Notebook: a nanobody on the strand and helix face of a bacterial attachment protein

The surface under the binder is a strand edge with helix beside it. On the target, strand residues S26, V27, Q28, V29, L30 and E31 run into the loop residues S32 and E33, while H71, Y72, E75, K78 and H79 look across from helices. The patch mixes exposed backbone, a little greasy surface at L30 and Y72, and acidic groups at E31, E33 and E75. The target is the protein required for attachment to host cells from Marinilabiliaceae, possibly one domain of it. Structures and binding outcomes here are all computed, not measured, and any of them may be mistaken.

Target sequence: MRKEVGIWLDTNKAVLVSLMDGNNESVQVLESEVESRTRFPGEKKNSRMGSLLTNADDNKVTNRKKQQKHHYYQEIMKHVGSEVNALYLFGPSKAKIELEKELKENAHFSHTDINVESADKMTEKQMIARVRNYFETQKNGKHDKVVH

The binder is a nanobody of 126 residues, numbered straight along the chain. Its CDR3 does most of the work: L102 and L104 pair backbone to backbone with the target strand, and R108 and Y112 reach E31. CDR2 meets the helix through V55, I57 and Y59, and CDR1 touches the strand at T31 and P33. This design is the first incumbent.

Starting binder sequence: QVQLVESGGGLVQAGDSLRLSCAASGRISSTYPMAWFRQAPGKEREFVAAISGIVGIPYYADSVRGRFTISKDNAKNTVNLRMNSLKSEDTAIYYCAASRRLTLRPSRWKEYVEYWGQGTQVTVSS

Predicted starting complex, target first:
């Protein structure tokens, strides 16, 4: 049994398209916890009284975002699961590169073929089609006798 | 057409255990994440637990962590919620839910539900 997973991602969400034996696709969307940088204009300053006293606010915000990104990438890897033969990562941001780095550091994926490509935002239908096309054209893992 | 059917609700005493089941059918494949929500009288429907469809990764609301266990039987396309150490605060209608989307933002869980069950009543008397 061959498991192939394509992942379209940015920092906000990942769309996992799983193929089992080339044709039995399933789609899962995982929304990131990484918050957009825009604060509420009406956010009360009193909620930050302690941090104003310490002058550590900027480092806390940056560190929290890094932790949220790491958690996001780790959750993606959990949802891919072990025993995946090939991964195809694509999307518009550095998220695909950061995820690739975490995948290569994880022993569960040491035997997984990983390919990464740039891509713009696209519809879910377009993501599914791109993943199916990628695995069909990159590998001759389709049925050997199809041409008959 | 009904896509999700809950069962197992009832009246129990505080401290008891109860097991809810939800059978999915039709267009809800065994790879769908599934979840339980609950709604007490006069309150908003709130997230209880979710489980991813393929790998079976569970997620819990803080109010139930350690007491409730979600599990999924992909062969039967069912999700179960074992509820231990029940409290009167657990009294609610429990709804099965399914969606291809999971979120790491707890406040957004309800927004992503694609299919809802009709609910099953759980009543915990003191």
């Amino acid at each position: 049994m061959r498991k192939e997973v394509g992942i379209w991602l940015d920092t906000n969400k990942a769309v996992l398209v799983s193929l089992m034996d080339g044709n039995n696709e399933s789609v899962q969307v995982l929304e990131s916890e990484v918050e957009s940088r825009t604060r509420f204009p009406g956010e009360k300053k009193n909620s930050r009284m302690g941090s104003l006293l310490t002058n550590a606010d900027d480092n806390k915000v940056t560190n929290r975002k890094k932790q949220q990104k790491h958690h996001y990438y780790q959750e993606i890897m959990k949802h891919v699961g072990s025993e995946v033969n090939a991964l195809y990562l694509f999307g518009p941001s550095k998220a695909k590169i950061e995820l690739e780095k975490e995948l290569k550091e994880n022993a569960h994926f040491s035997h997984t073929d990983i390919n990464v490509e740039s891509a713009d935002k696209m519809t879910e239908k377009q993501m599914i089609a791109r993943v199916r096309n990628y695995f069909e054209t990159q590998k001759n893992g389709k049925h050997d006798k199809v041409v008959h | 057409q009904v896509q999700l059917v809950e069962s197992g609700g009832g009246l129990v005493q505080a401290g008891d255990s109860l097991r809810l089941s939800c059978a999915a059918s039709g267009r809800i494949s065994s790879t769908y994440p599934m979840a339980w929500f609950r709604q007490a009288p006069g309150k908003e429907r709130e997230f209880v637990a979710a489980i991813s469809g393929i790998v079976g990764i569970p997620y819990y609301a803080d109010s139930v962590r350690g007491r409730f266990t979600i599990s999924k039987d992909n062969a039967k396309n069912t999700v179960n919620l074992r509820m231990n150490s029940l409290k009167s605060e657990d009294t609610a209608i429990y709804y099965c839910a399914a969606s291809r989307r999971l979120t790491l933002r707890p406040s957004r869980w309800k927004e992503y539900v694609e299919y809802w069950g009709q609910g099953t009543q759980v009543t915990v008397s003191s």

Round 1. In our computational screen, L to G at position 104 together with R to K at position 105 is predicted to weaken binding greatly. In the incumbent, L104 fills a pocket lined by target residues L30, E33, H71, Y72 and E75, and its backbone bonds to E31. R105 lies against E33 and hydrogen-bonds to the backbone of V34. The model finds no reliable placement for the double variant, so its new contacts can't be read. Glycine has no side chain to fill that pocket, which probably matters, but the pair doesn't separate the two swaps. The incumbent stays.

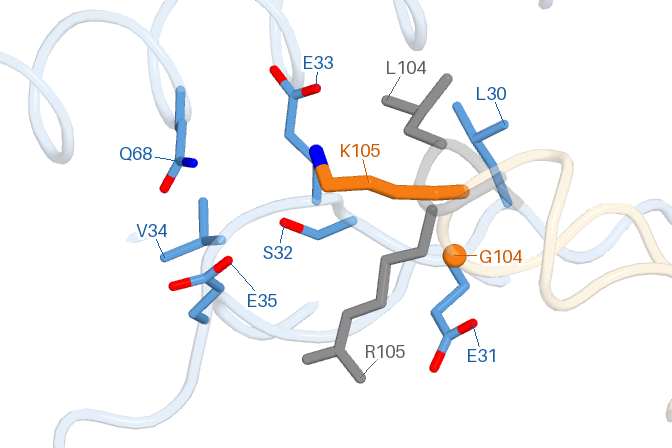
L104G and R105K laid onto the earlier design's pose, near target residues L30, E31 and E33, with the old side chains gray, the new ones orange and the target's residues blue. The close-ups each come from a single predicted structure, whose polar contacts are dashed; the discussion ignores those that don't recur across predictions.

Round 2. Y to L at position 59 is worth a look, because it is predicted to impair binding. Y59, in CDR2, hydrogen-bonds to E75 on the target helix and lies against E75 and H79. L59 keeps no lasting contact there. Leucine can't make the hydrogen bond, a likely part of the loss. CDR3 also shifts: R101 gains a salt bridge with E31 and L102 reaches L30, while L104 leaves L30 and R108 loses its salt bridge with E31. The incumbent stays.

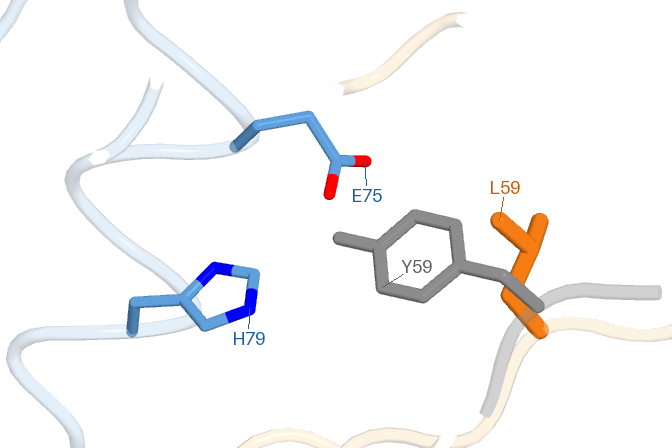
Y59L in CDR2, facing target residues E75 and H79.

Round 3. The effect of G to L at position 53 on binding, judged against the incumbent, is a predicted reduction. G53 sits in CDR2 and only grazes the target's Q28. L53 makes fuller contact with Q28, so the new side chain does find a partner. That partner is polar, and a greasy leucine probably gains little from it; the contacts don't show what is lost. The incumbent stays.

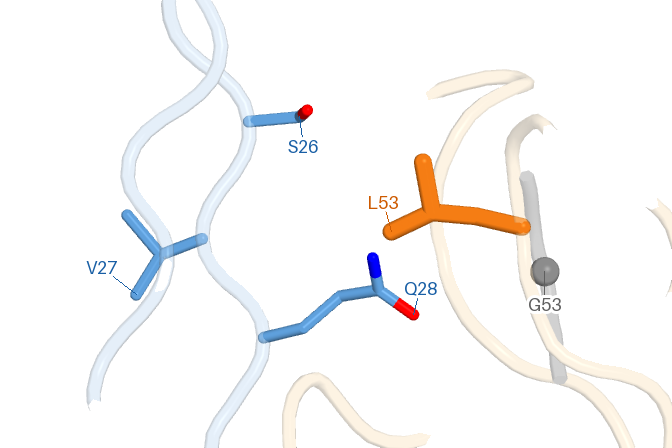
G53L in CDR2, beside target residues S26, V27 and Q28.

Round 4. Computationally, the binder carrying S to R at position 52 and R to Y at position 100 compares very unfavorably with the incumbent. S52 is a small CDR2 residue that lightly touches Q28 and H79. R100, in CDR3, bonds through its backbone to V29 and forms a salt bridge with E124. The variant has no dependable modelled pose. Tyrosine can't replace arginine's positive charge near E124, and R52 adds bulk where serine was small; either could contribute, and the pair can't say which. The incumbent stays.

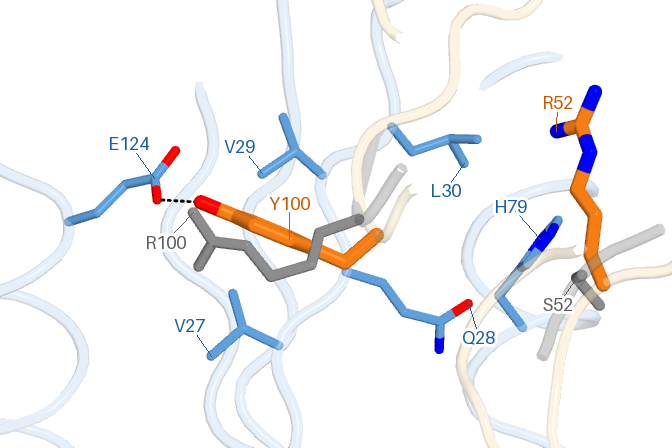
S52R and R100Y, with target residues Q28, V29, H79 and E124 nearby.

Round 5. The binder bearing S to K at position 52 and V to A at position 55 is predicted to engage the target much less tightly than the incumbent does. Both positions are in CDR2. S52 brushes Q28 and H79, and V55 rests against H79. Again the model can't settle the variant's position. Lysine brings length and charge to a small site, while alanine gives up some of valine's greasy surface. Both are plausible costs, still tangled together. The incumbent stays.

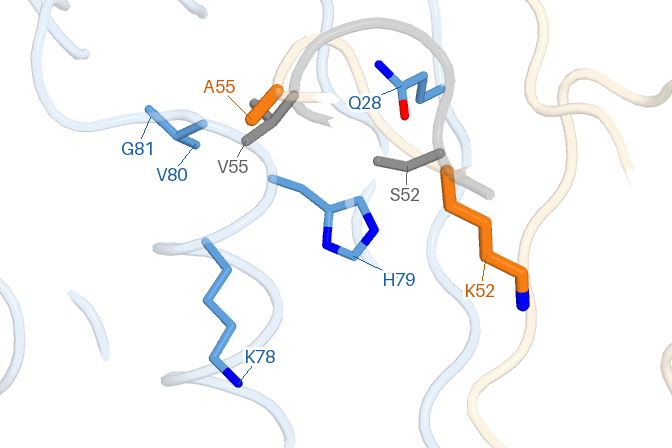
S52K and V55A in CDR2, close to target residues Q28, K78 and H79.

Round 6. For this binder, T to S at position 31 with L to M at position 102 is predicted to be binding-neutral. T31, in CDR1, lies against the target's S26, and S31 touches it more faintly. M102 keeps the backbone hydrogen bonds to V29 and E31 that L102 made. Those bonds don't depend on the side chain, which may be why the change is tolerated. R101 moves out of reach of the like-charged K13, and L104 loses H71. With no gain predicted, the incumbent stays.

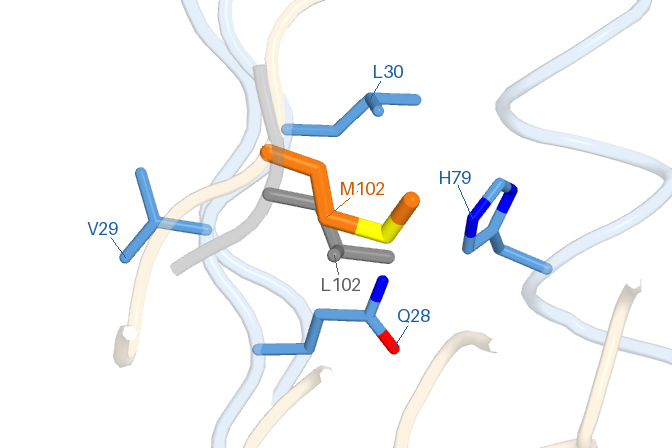
L102M in CDR3, near target residues Q28, V29, L30 and H79.

Round 7. In our computational screen, T to D at position 31 is predicted to strengthen binding. D31 still lies against S26, as T31 did, but now carries a negative charge at this edge of the strand. Elsewhere, R108 adds packing against E31. The direct contact at position 31 is nearly unchanged, so the contacts give only a thin explanation. The design with D31 becomes the incumbent.

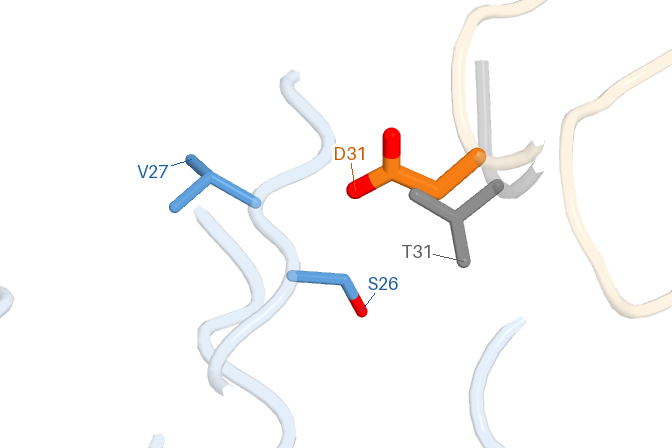
T31D in CDR1, beside target residues S26 and V27.

Round 8. D to G at position 31 is worth a look, because it is predicted to impair binding. D31 rests on S26 in the incumbent, and G31 has no lasting contact with the target. The likely reason is simple: glycine has no side chain to reach S26 and no charge to offer. The incumbent keeps D31.

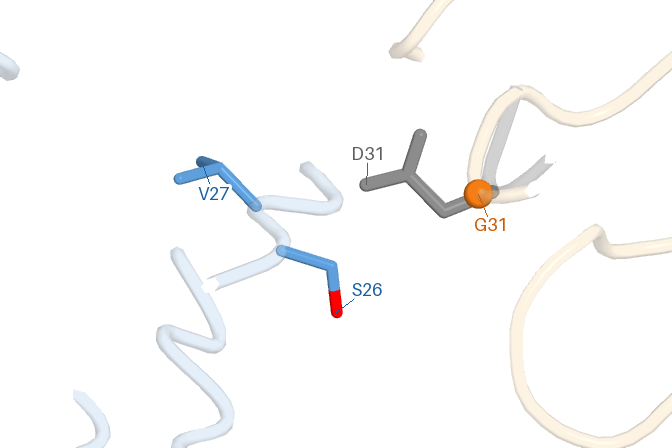
D31G in CDR1, beside target residues S26 and V27.

Round 9. The effect of T to Y at position 103 on binding, judged against the incumbent, is a large predicted reduction. T103 is a small CDR3 residue that both hydrogen-bonds to E31 and lies against it. Y103 gives no trustworthy pose, so its contacts stay unknown. Tyrosine is far larger than threonine, and crowding in this close-fitting part of the loop is a reasonable suspicion. The incumbent keeps T103.

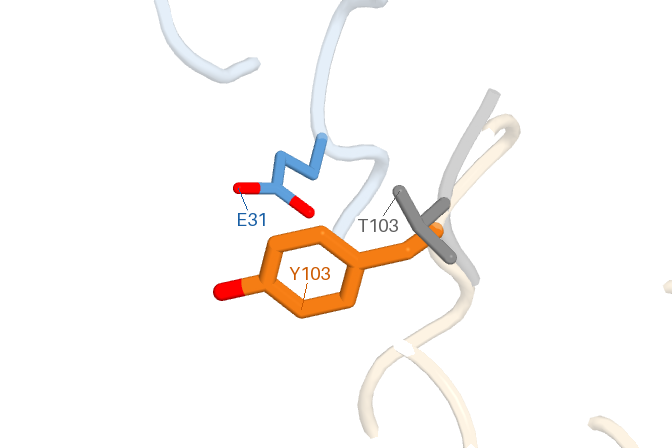
T103Y laid onto the earlier design's pose, next to target residue E31.

Round 10. Computationally, the binder carrying P to A at position 33 and L to V at position 102 compares favorably with the incumbent. P33, in CDR1, only skims Q28, and A33 lets go of it. V102 keeps the backbone bonds to V29 and E31 but trades L102's contact with polar Q28 for one with greasy L30, a better match for its side chain. D31 also gains a hydrogen bond to the backbone of V27, while R108 gives up packing against E31. The credit can't be divided between the swaps. The design with A33 and V102 becomes the incumbent.

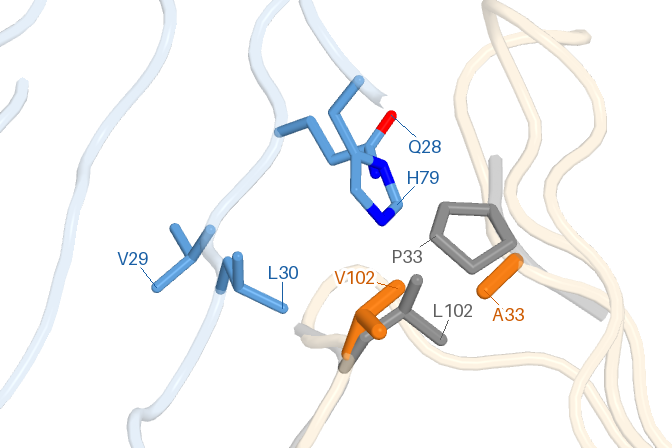
P33A and L102V, near target residues Q28, V29, L30 and H79.

Round 11. The binder bearing R to V at position 101 is predicted to engage the target more tightly than the incumbent does. R101 lies against V29 in the strand, but its positive charge sits near the target's K13, also positive. V101 keeps the contact with V29 and removes the charge, so relief from repulsion is the likely gain. R108 also packs against E31 again. The design with V101 becomes the incumbent.

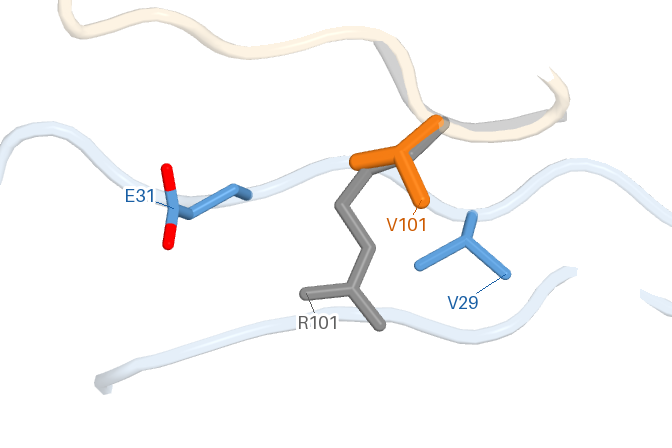
R101V in CDR3, near target residues V29 and E31.

Round 12. For this binder, V to I at position 55 is predicted to be binding-neutral. V55 lightly touches K78 and H79 in the incumbent, and I55 rests more fully on H79. Isoleucine is greasy like valine and only slightly larger, so a small effect is unsurprising. The incumbent keeps V55.

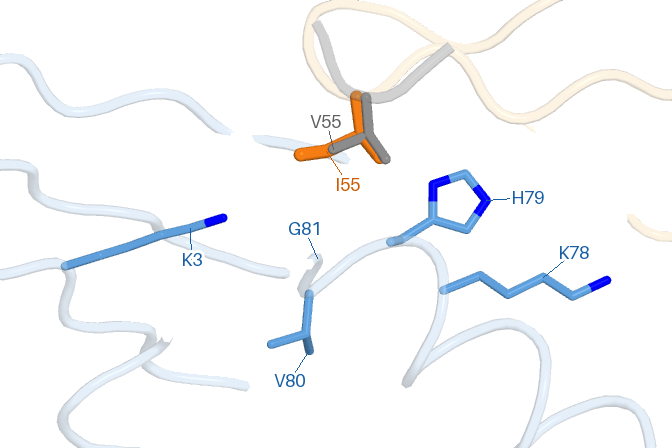
V55I in CDR2, facing target residues K78 and H79.

Round 13. In our computational screen, V to R at position 101 together with R to H at position 108 is predicted to weaken binding. R101 still meets V29 but brings positive charge back near K13. H108 keeps contact with E31 and hydrogen-bonds to it, replacing R108's salt bridge. R100 gains a backbone bond with V29, evidently not enough to compensate. The returning charge clash is a likely cost; the share due to H108 is unknown. The incumbent stays.

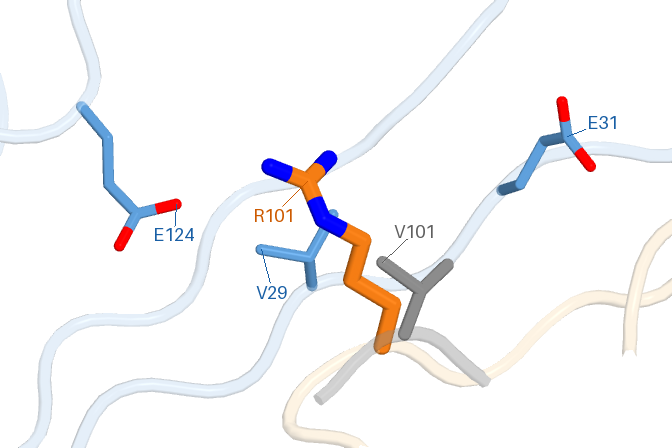
V101R in CDR3, near target residues V29, E31 and E124.

Round 14. D to N at position 31 with V to M at position 102 is worth a look, because it is predicted to impair binding. D31 lies against S26; N31 instead hydrogen-bonds to the backbone of V27, without aspartate's charge. M102 keeps its backbone bonds and its contact with L30 but loses V102's contact with H79. Y59 packs against H79 yet gives up a hydrogen bond to it. These changes are mixed, and neither swap can be blamed alone. The incumbent stays.

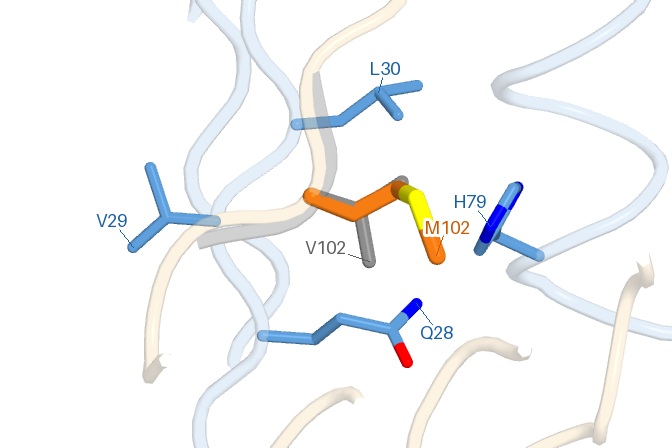
V102M in CDR3, near target residues Q28, V29, L30 and H79.

Round 15. The effect of Y to K at position 112 on binding, judged against the incumbent, is predicted to be neutral. Y112, late in CDR3, hydrogen-bonds to E31 and packs against it. K112 forms a salt bridge with the same residue. One favorable contact with an acidic partner seems to stand in for another. The incumbent keeps Y112.

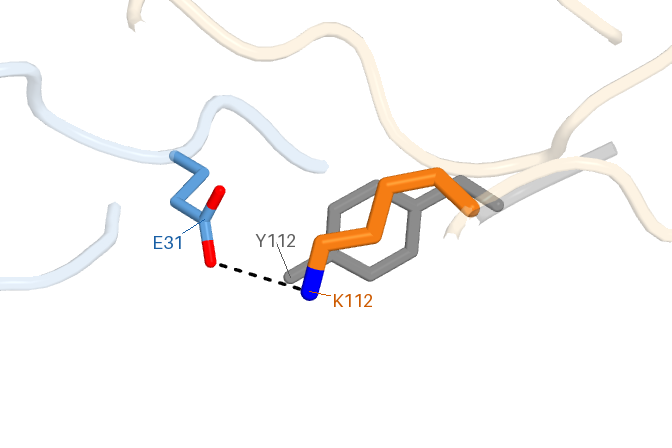
Y112K in CDR3, facing target residue E31.

Round 16. Computationally, the binder carrying R to Q at position 100 performs comparably to the incumbent. R100 now only grazes Q28 and V29, without the salt bridge to E124 seen in the starting design. Q100 grazes V29 alone. With so little contact at stake, losing the positive charge probably costs little. The incumbent keeps R100.

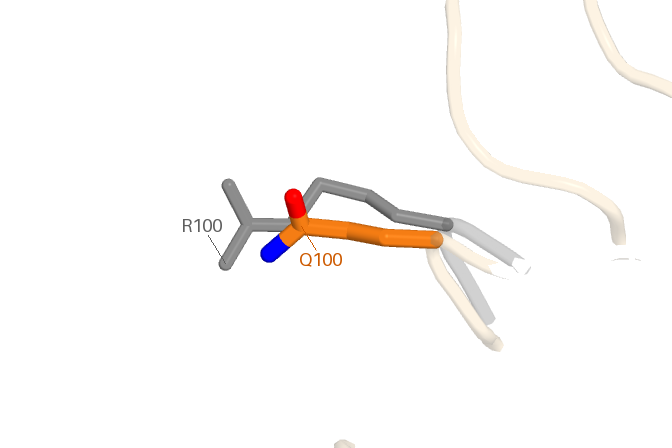
R100Q in CDR3, with no target residue close enough to be drawn.

Round 17. The binder bearing V to I at position 101 is predicted to engage the target as tightly as the incumbent does. I101 rests on V29 just as V101 does. Both side chains are greasy and uncharged, so they likely suit this spot equally well. The incumbent keeps V101.

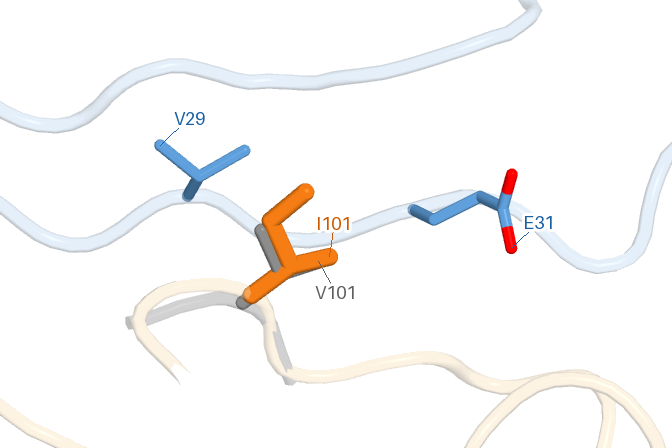
V101I in CDR3, near target residues V29 and E31.

The best design overall is therefore the one from round 11, carrying D31, A33, V101 and V102. Its predicted binding is far better than that of the starting design.

Final binder sequence: QVQLVESGGGLVQAGDSLRLSCAASGRISSDYAMAWFRQAPGKEREFVAAISGIVGIPYYADSVRGRFTISKDNAKNTVNLRMNSLKSEDTAIYYCAASRVVTLRPSRWKEYVEYWGQGTQVTVSS

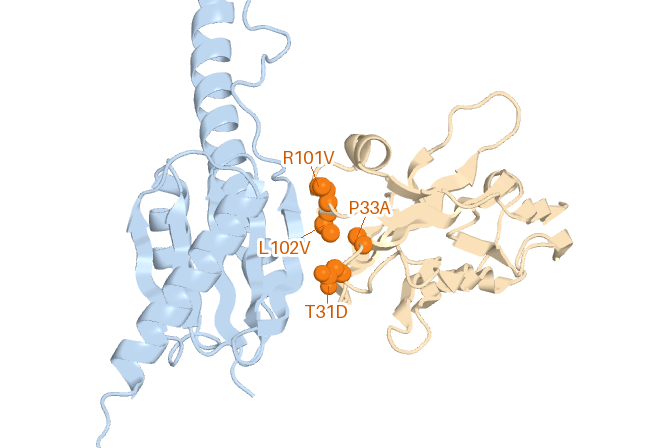
The whole final complex, with the target pale blue, the binder pale orange and the side chains that differ from the start shown as orange spheres.

What this target wants from a binder, as far as the predictions show, is a CDR3 laid along the strand and a CDR2 set against the helix. At position 101 they favor a greasy, uncharged side chain: valine improves on arginine, and isoleucine matches it. Position 102 pairs through its backbone with V29 and E31. Valine is the choice carried forward, but every swap there came with a partner, so its own merit is unproven. L104 fills the pocket around L30, Y72 and E75, and the predictions favor keeping it, though glycine was tried only alongside a change at 105.

E31 wants polar or positively charged partners. T103 should stay small, since tyrosine is predicted to do great harm. Tyrosine and lysine serve equally well at 112, and R108 is best kept, with histidine there untested on its own. In CDR2, Y59 earns its place against E75 and H79, and valine or isoleucine suits 55. Leucine at 53 is best avoided, as are long, positively charged side chains at 52, although those were seen only in pairs. In CDR1, aspartate at 31 is favored over threonine and glycine; asparagine remains uncertain because it came with another swap. Position 100 tolerates glutamine in the final setting, and the separate value of alanine at 33 is unresolved.